# Fitting an antibody to a PAS domain

How does a binder grip a surface where greasy side chains sit among charged ones? It has to cover the hydrophobic patches without stranding a charge away from water or a partner. That is the problem this site on an Aquabacterium PAS domain-containing protein poses for an antibody Fv. Every structure here, and every gain, loss or tie, is a computational estimate rather than a measurement.

The target: MTPPASLLPAAREIERGTILVLTLDLRQRIRYCSPAMAQATGFAPHELVREPLQRLRHPDMPMRVMRELWEALEAGVAWVAPFKLACKDGGHCWARASFAPVVDRHGGLSIVVVLTRPGAIHVRGAEALYAAMRNRTTAWLETLAAHRRELPDVLRW

The starting antibody: VH: EVQLVESGGGLIQPGGSLRLSCSASEFFSLEDRLTWVRQAPGKGLEWVSIIILKGFKLYADSVKGRFSISRDDSRNTLYLQMNSLRAEDTAVYYCARYTEPDESDPDDEVKEIWGQGTMVTVSS VL: QSALTQPPSASGSPGQSVTISCTGTRSDGIDFDYISWYQQHPGKAPKLIISEANKRPSGVPARFSGSKSGNRASLTVSGLQTEDEADYYCSSFAGNKKEKVFGTGTKVTVL

Computed backbone of the complex, before any changes:
């Protein structure tokens, strides 16, 4: 059954100048979610804290991108890329996502995630690239090889 | 019970290099905090280095640039590569593992296991 | 030189209580909610006896207890026994330097 068009979720945007923050433990569960993060996604903080990061992963995010993210973090290296967030109403919100391992003042290790508004050109490029990755096309294989050294022109605008 | 065994200590001249190993009787988890701590003869404990995950590493200022910590999970071994050794590096070197409890298991608790140490002597 | 200072020694007779202090400065970034205490017998590796200021791991006798107040942590050994004769170290992460630090150490003697 298809819901009426007025019930379909809309794309959301992070407002210009807004910074969203969350932190993860080493098992990918959310420890902290700033109030702005909750407003951008529709989830209240108590709905996200202790939940897996998967709760915020839109299904359009390819599994290979998620694997590359965690490989970078396990190596102690920051990872930055466009990230399609899942929203409570079933919609999505694109972010420029920065994930980095950070030692806190108690000597524990957390993953700090900073999300900001991405440029429209970067969103369009990410949509094309991630779609190619999901479809396992010849173009995706050639695009992935180029990504290791430089982004395709569509992502560099 | 889990055991940690250090090896690779010995007598070395200043400027030399040694690699210490710490073998574990059980596999390390990526979440384990694996550390090296040293103790000069008759002195207190001094933290040297930590590795968390595969590559998140911190070092004491006194060893930065000279020492390198690493882990090899296929061999279940922690390493400390020590270069440009100085007399002040003379110490017993301990490895230690800190394991956080699994929050889903209410009977689980913090565990910290130490090896018995390996002696490094840096002398002309 | 250590950011955590302990008295160099403490003593008591069997059955008495001994308290060891561990003091730091705020400029070191030490959070005294996360102080650990270690016991080290001669020739042996250190053993964790208190974590997070006052938590006692399984297998550590109940006569060991920890507390904190301001820039000070304390380890108390009540009902002192001869096997408690050892060196004791406090430890914490120093946030400003991003290093773990150990206190200067206290030798406890049982008279």
């Amino acid at each position: 059954m298809t819901p009426p068009a007025s019930l379909l979720p809309a794309a959301r945007e992070i407002e210009r100048g807004t910074i969203l923050v969350l932190t993860l433990d080493l098992r990918q569960r959310i420890r902290y979610c700033s109030p702005a993060m909750a407003q951008a996604t529709g989830f209240a903080p108590h709905e996200l804290v202790r939940e897996p990061l998967q709760r915020l992963r839109h299904p359009d995010m390819p599994m290979r991108v998620m694997r590359e993210l965690w490989e970078a973090l396990e190596a102690g290296v920051a990872w930055v890329a466009p990230f399609k967030l899942a929203c409570k109403d079933g919609g999505h919100c694109w972010a420029r996502a920065s994930f980095a391992p950070v030692v806190d003042r108690h000597g524990g290790l957390s993953i700090v995630v900073v999300l900001t508004r991405p440029g429209a050109i970067h969103v369009r490029g990410a949509e094309a690239l991630y779609a190619a990755m999901r479809n396992r096309t010849t173009a995706w294989l050639e695009t992935l090889a180029a990504h290791r050294r430089e982004l395709p022109d569509v992502l560099r605008w | 019970e889990v055991q940690l065994v250090e090896s690779g200590g010995g007598l070395i001249q200043p400027g030399g290099s040694l690699r210490l190993s710490c073998s574990a009787s059980e596999f390390f988890s990526l979440e384990d905090r694996l550390t090296w701590v040293r103790q000069a003869p008759g002195k207190g404990l001094e933290w040297v280095s930590i590795i968390i995950l595969k590559g998140f590493k911190l070092y004491a200022d006194s060893v930065k640039g000279r020492f390198s910590i690493s882990r090899d999970d296929s061999r279940n071994t922690l390493y400390l590569q020590m270069n440009s050794l100085r007399a002040e590096d003379t110490a017993v070197y301990y490895c230690a593992r800190y394991t956080e409890p699994d929050e889903s298991d209410p009977d689980d608790e913090v565990k910290e296991i130490w090896g018995q140490g390996t002696m490094v002597t840096v002398s002309s | 030189q250590s950011a955590l200072t302990q008295p160099p020694s403490a003593s008591g007779s069997p059955g008495q209580s001994v308290t060891i202090s561990c003091t730091g400065t705020r400029s070191d970034g030490i959070d005294f909610d996360y102080i650990s205490w270690y016991q080290q017998h001669p020739g042996k590796a250190p053993k964790l006896i208190i974590s997070e200021a006052n938590k006692r791991p399984s297998g550590v006798p109940a006569r060991f207890s920890g507390s904190k107040s301001g820039n000070r942590a304390s380890l108390t050994v009540s009902g002192l026994q001869t096997e408690d004769e050892a060196d004791y170290y406090c430890s914490s992460f120093a946030g400003n330097k991003k290093e773990k630090v150990f206190g200067t150490g206290t030798k406890v003697t049982v008279l």

Numbering is sequential along each chain, not an antibody scheme. Binder residues are marked VH or VL, and unmarked residues are the target's. Each design is made from, and compared with, the baseline: the best design so far.

## VH L53N + VH P101Y + VL F93L

VH Leu53 rests against Leu26, Glu74 and Leu109, VH Pro101 grazes Arg27, and VL Phe93 covers Val103, His106 and Gly107. How is binding affected?

Very negatively, by prediction. No reliable pose emerges, so the new contacts are unknown. Disturbing two hydrophobic contacts at once may be too much.

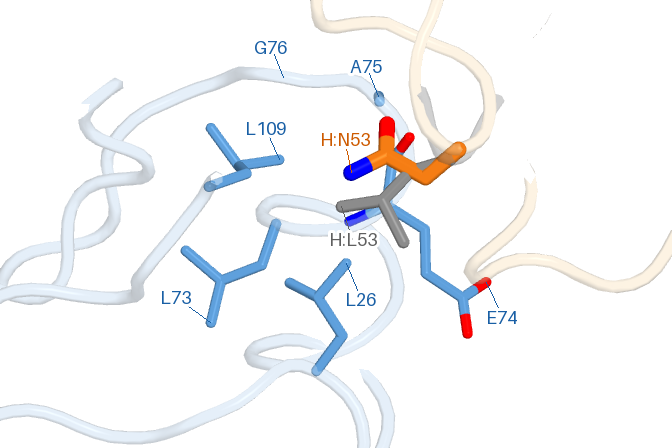
VH L53N, overlaid on the earlier pose near Leu26, Glu74 and Leu109, with the old side chain gray, the new one orange and target residues blue. Each close-up shows one of several predicted models, with close polar atoms joined by dashes; only those that persist from model to model count as bonds in the text.

## VH L53Y + VL Y34S

VH Leu53, in CDR-H2, lies against two target leucines, while VL Tyr34 leans on His106. How do these mutations change affinity?

They probably lower it. VH Tyr53 keeps the old contacts, adds Leu73 and hydrogen-bonds to the Leu26 backbone, but VL Ser34 hardly reaches His106. The lost packing may outweigh the additions, or the new ring may fit awkwardly.

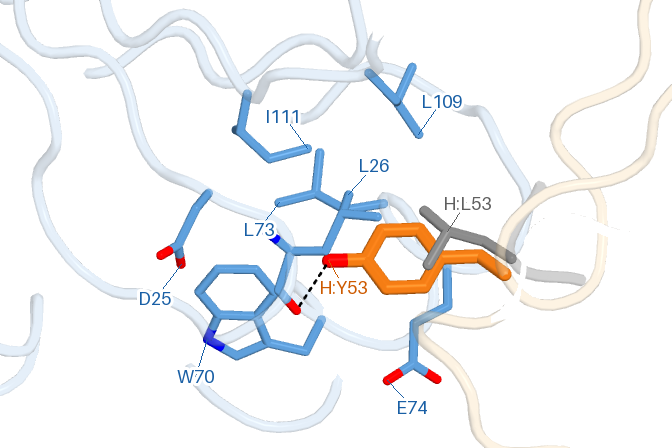
VH L53Y among Leu26, Leu73, Glu74 and Leu109.

## VH E31D + VL D31N + VL G95Q

VH Glu31 touches Leu26 and forms a salt bridge with Arg27. VL Asp31 hydrogen-bonds to His106, and VL Gly95 has no steady contact. Would the binder be better or worse?

Neither, in the prediction. VH Asp31 preserves both contacts. VL Asn31 loses His106 and only brushes Arg105, against which VL Gln95 now packs. Small gains and losses may cancel.

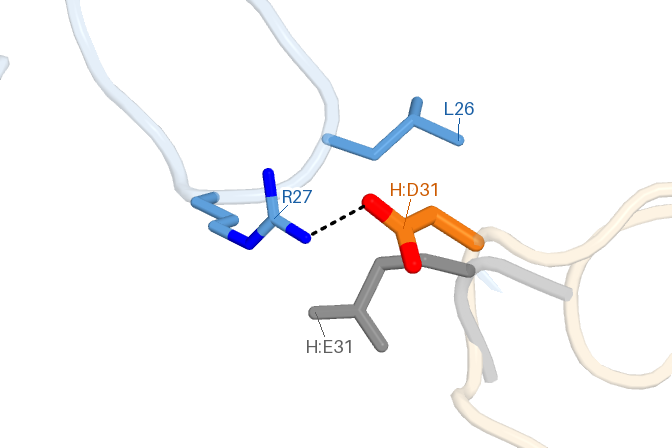
VH E31D beside Leu26 and Arg27.

## VH G55R + VL D31N

VH Gly55 makes a backbone-to-backbone hydrogen bond with Glu74, and VL Asp31 holds His106. Does binding go down?

Yes, predicted binding falls. VH Arg55 bonds to the Ala75 backbone instead, and VL Asn31 again loses His106. Since the previous design tolerates VL D31N, suspicion falls on VH G55R: glycine allows backbone shapes that other residues resist.

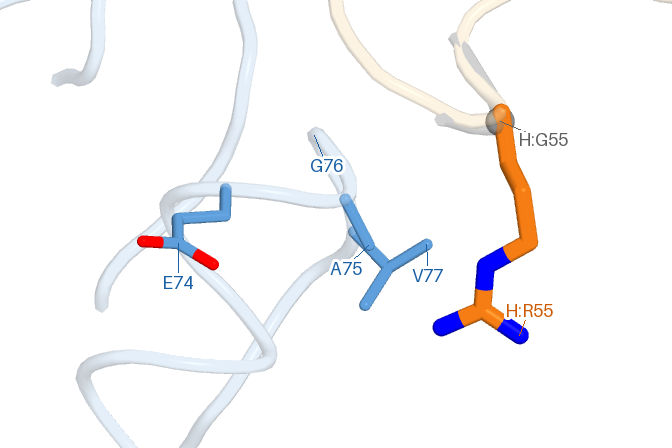
VH G55R near Glu74 and Ala75.

## VH Y98R + VH S104L

Neither VH Tyr98 nor VH Ser104, both in CDR-H3, touches the target steadily. Are they worth changing?

Probably, yes: a gain in binding is predicted, and this becomes the baseline. VH Leu104 packs against Arg29 and Arg50, while VH Arg98 makes no steady contact. Nearby, VH Asp102 now meets Arg27 and pairs with Arg29, and VH Arg33 bonds to the Gly107 backbone. Arginine's hydrocarbon stem plausibly suits leucine, though either mutation could have repositioned the loop.

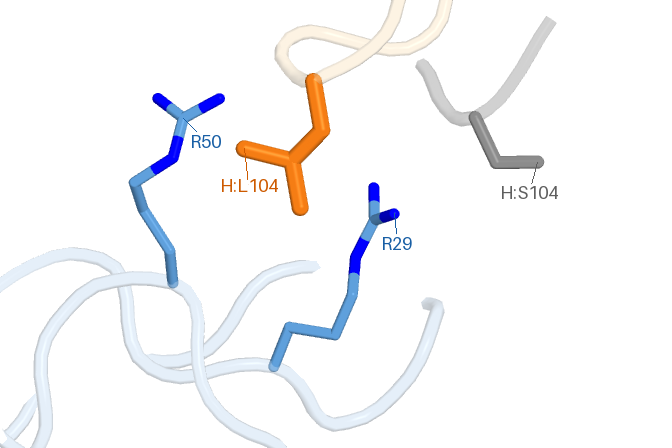
VH S104L by Arg29 and Arg50, with the old binder overlaid on the new pose.

## VH E31D + VL F93H

VH Glu31 contacts Leu26 and Arg27. VL Phe93, in CDR-L3, now spans Val103, Arg105, His106 and Gly107. What happens to binding?

It is predicted to drop sharply. VH Asp31 keeps the salt bridge, but VL His93 retains only Gly107. VH E31D was tolerated earlier, so the smaller, more polar ring is the likelier cause.

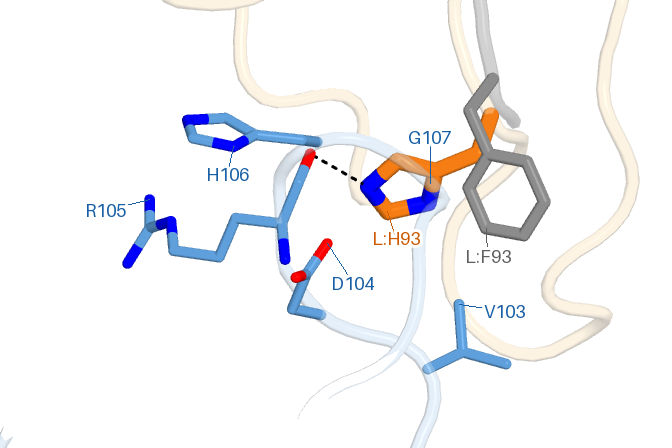
VL F93H facing Val103 through Gly107.

## VH L30S + VH G55N + VL F93V

VH Leu30 packs on Glu74, VH Gly55 bonds to its backbone, and VL Phe93 covers Val103 and the neighboring loop. How does affinity change?

It probably falls a long way. VH Ser30 loses contact and VL Val93 reaches only Gly107, although VH Asn55 keeps the backbone bond. Shortening two hydrophobic side chains likely leaves too much surface uncovered.

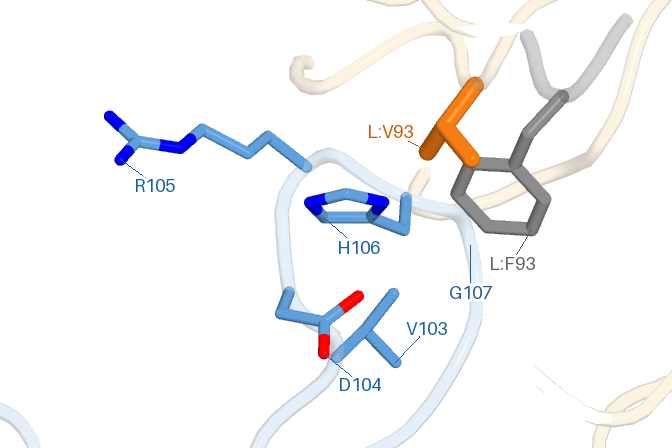
VL F93V opposite Val103, His106 and Gly107.

## VH F56Y + VL F93Y

VH Phe56 touches Gly76, Pro101, Val103 and Leu109, and VL Phe93 shares Val103. Would a hydroxyl on each ring tighten the antibody's hold or loosen it?

Loosen it greatly, the prediction says. VH Tyr56 loses Gly76 and Pro101, and VL Tyr93 loses Arg105. Neither hydroxyl finds a target hydrogen bond, so burying them may be costly, but their effects cannot be separated.

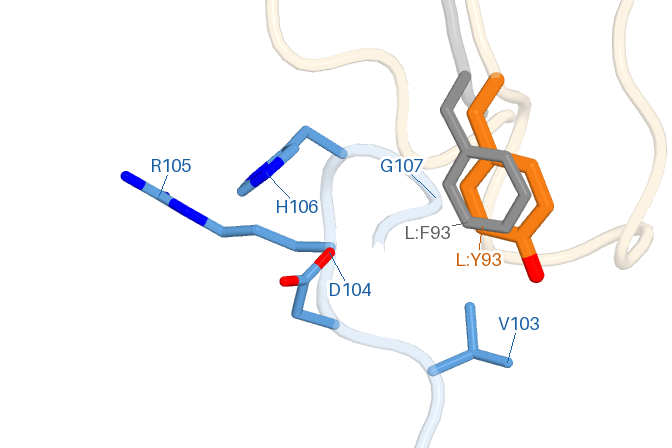
VL F93Y near Val103, Arg105 and His106.

## VL D31R + VL F93E

In this baseline, VL Asp31 pairs with Arg105 and touches His106, while VL Phe93 lies along the same loop. Does binding weaken?

Yes, a steep decline is predicted. VL Arg31 puts positive charge beside Arg105, and VL Glu93 only skims His106 and Gly107. Repulsion and lost packing probably both contribute.

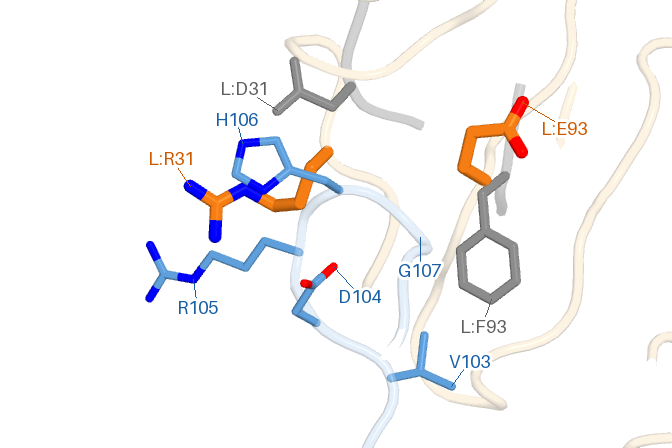
VL F93E + VL D31R around Val103, Arg105 and His106.

## VH K54R + VL G95Y

VH Lys54 holds Glu74 through packing, a salt bridge and a backbone bond. VL Gly95 just grazes Arg105. Is this pair worth making?

Probably, since predicted binding rises, giving a new baseline. VH Arg54 keeps all three interactions, and VL Tyr95 packs against Asp104 and Arg105. That added surface may explain the gain, despite the loss of the VL Asp31 salt bridge and the VH Arg33 bond to Gly107.

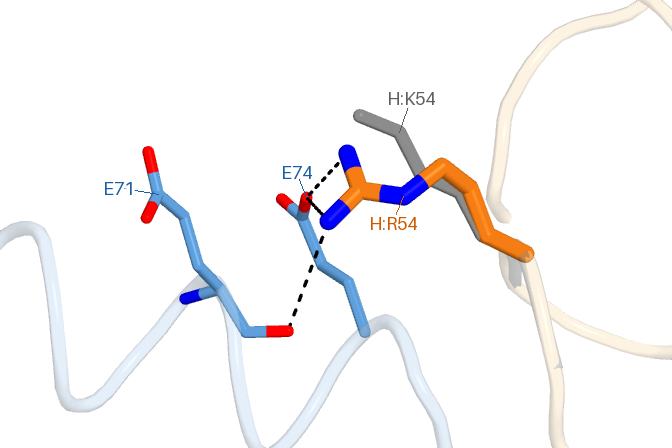
VH K54R near Glu71 and Glu74.

## VH E31R + VL F32Y + VL K100H

VH Glu31 touches Leu26 and pairs with Arg27, whereas VL Phe32 and VL Lys100 have no steady contacts. How is binding affected?

Positively, by prediction, and all three carry forward. VH Arg31 packs on Leu26 and Arg27 despite the like charge, VL His100 brushes Gly107, and VL Tyr32 makes no steady contact. The contacts do not readily explain the gain, but the old salt bridge seems dispensable.

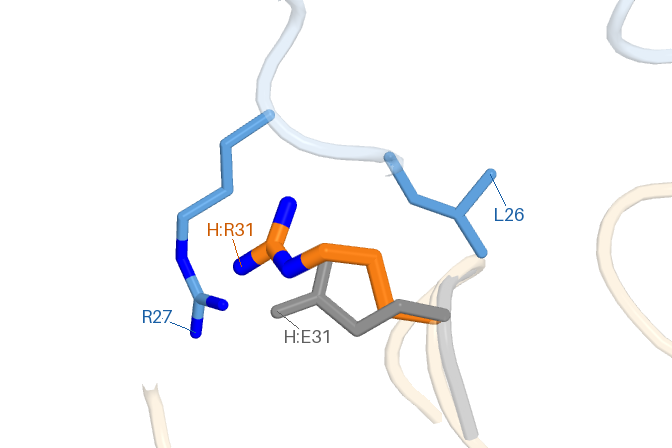
VH E31R next to Leu26 and Arg27.

## VH G55N + VH D102Y + VL H100V

VH Gly55 bonds to the Glu74 backbone, VH Asp102 pairs with both Arg27 and Arg29, and VL His100 brushes Gly107. What becomes of affinity?

It is expected to fall heavily. VH Tyr102 touches Arg27 and hydrogen-bonds to Arg29, but cannot form salt bridges. VH Asn55 shifts its bond to Ala75, and VL Val100 loses contact. Removing the acid plausibly hurts, as may replacing the glycine.

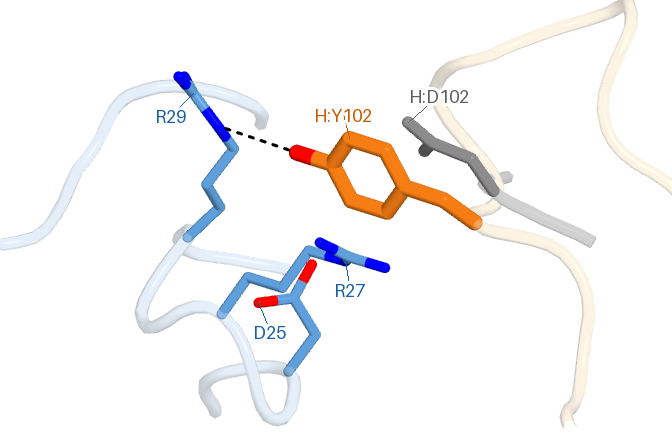
VH D102Y near Asp25, Arg27 and Arg29.

## VH R33K + VH L53N + VL D31S

VH Arg33 grazes Gly107 and Gly108, VH Leu53 contacts Leu26, Glu74 and Leu109, and VL Asp31 bonds to His106. Would this design bind more strongly or more weakly?

More weakly, as modelled. VH Lys33 and VL Ser31 preserve the old contacts, but VH Asn53 loses both leucines. That points to the polar amide as a poor match for this hydrophobic patch.

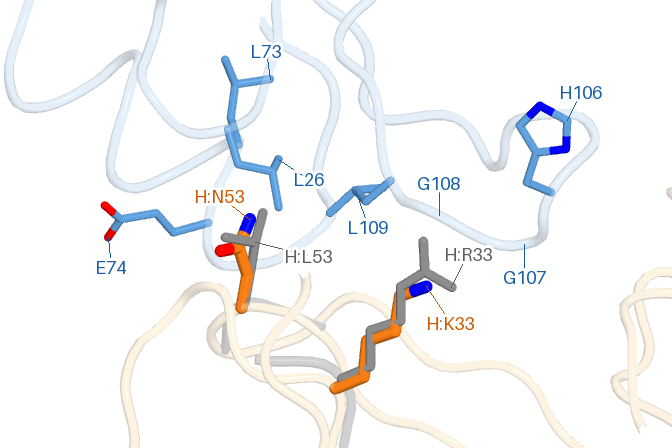
VH L53N + VH R33K near Leu26, Glu74, Gly107 and Leu109.

## VH R31V + VH I52Y

VH Arg31 lies against Leu26 and Arg27, and VH Ile52 against Leu109. Does binding go down?

No, it is predicted to stay level, and the baseline stands. VH Val31 keeps both contacts, and VH Tyr52 adds packing and a backbone hydrogen bond at Gly107. However, VH Phe56 loses Val103 and VL Asp31 its His106 bond, perhaps offsetting the additions.

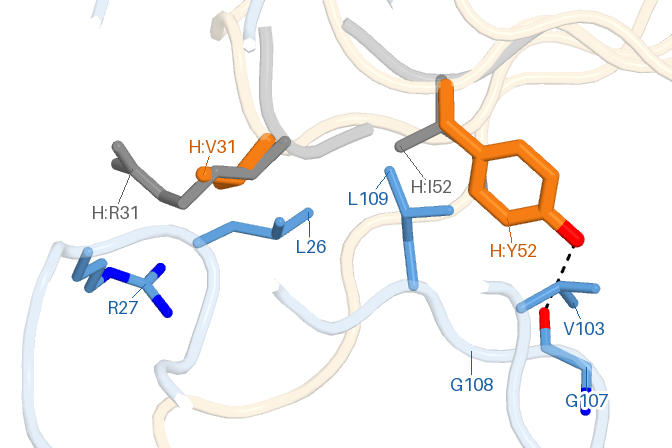
VH I52Y + VH R31V by Leu26, Arg27, Gly107 and Leu109.

## VH R31G + VH D102E + VL Y95I

VH Arg31 covers Leu26 and Arg27, VH Asp102 bridges Arg27 and Arg29, and VL Tyr95 covers Asp104 and Arg105. Is this combination worthwhile?

Probably not; binding is predicted to fall. VH Glu102 keeps both salt bridges, but VH Gly31 scarcely touches Leu26 and VL Ile95 loses Asp104. Reduced packing is the likely cost.

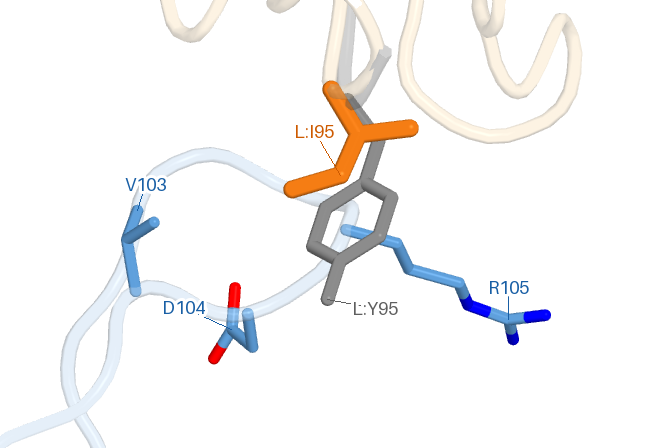
VL Y95I beside Asp104 and Arg105.

## VH R31E + VL Y95G

These mutations restore two starting residues, removing VH Arg31 from Leu26 and Arg27, and VL Tyr95 from Asp104 and Arg105. How does binding respond?

Negatively, in the prediction. VH Glu31 pairs with Arg27 again and VL Asp31 with Arg105, but VL Gly95 has no steady contact. Two recovered salt bridges apparently cannot replace the lost packing.

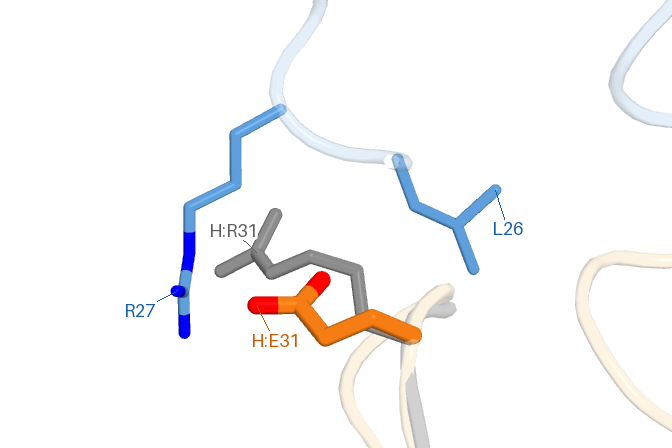
VH R31E facing Leu26 and Arg27.

## VH R31I + VL D31G + VL Y34N

VH Arg31 packs on Leu26 and Arg27, while VL Asp31 and VL Tyr34 both contact His106. How does affinity change?

It probably stays about the same. VH Ile31 keeps Leu26, and VL Gly31 only grazes His106. VL Asn34 packs on that histidine and bonds to its backbone, which may compensate.

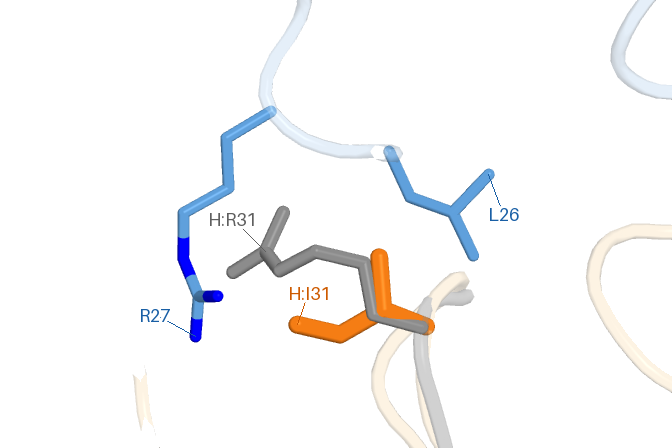
VH R31I near Leu26 and Arg27.

## What this target wants

The best design carries VH E31R + VH K54R + VH Y98R + VH S104L + VL F32Y + VL G95Y + VL K100H. Its modelled interface is confident, and its predicted binding is far better than the starting antibody's.

Its sequence: VH: EVQLVESGGGLIQPGGSLRLSCSASEFFSLRDRLTWVRQAPGKGLEWVSIIILRGFKLYADSVKGRFSISRDDSRNTLYLQMNSLRAEDTAVYYCARRTEPDELDPDDEVKEIWGQGTMVTVSS VL: QSALTQPPSASGSPGQSVTISCTGTRSDGIDYDYISWYQQHPGKAPKLIISEANKRPSGVPARFSGSKSGNRASLTVSGLQTEDEADYYCSSFAYNKKEHVFGTGTKVTVL

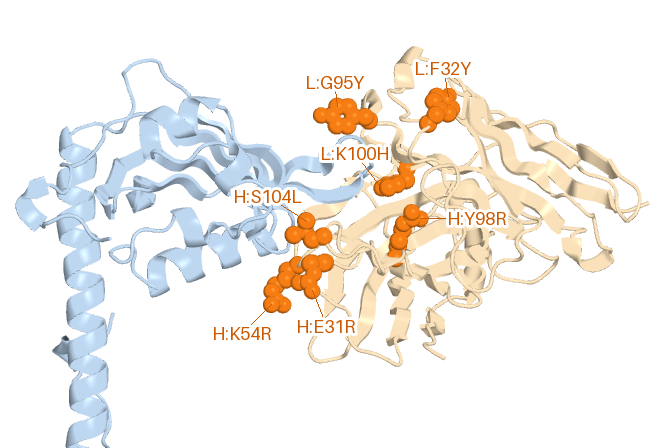
The final complex, with the target pale blue, the binder pale orange and mutated side chains as orange spheres.

The predictions favor a hydrophobic center: VH Leu53 against Leu26 and Leu109, VH Phe56 over Pro101 and Val103, and VL Phe93 across Val103, His106 and Gly107. Every design replacing VL Phe93 fares far worse, though each also carries other mutations.

Around that center, they favor a positive side chain at VH position 54 for Glu74, glycine at VH position 55, and an acid at VH position 102 for Arg27 and Arg29. Packing against the target's arginines, as VH Leu104 and VL Tyr95 do, accompanies predicted gains. Position 31 is more forgiving in both chains, and VH appears to need some bulk there more than a particular charge.

The predictions argue against shrinking the central side chains or making them polar, replacing VH Gly55, or giving up packing just to win a salt bridge.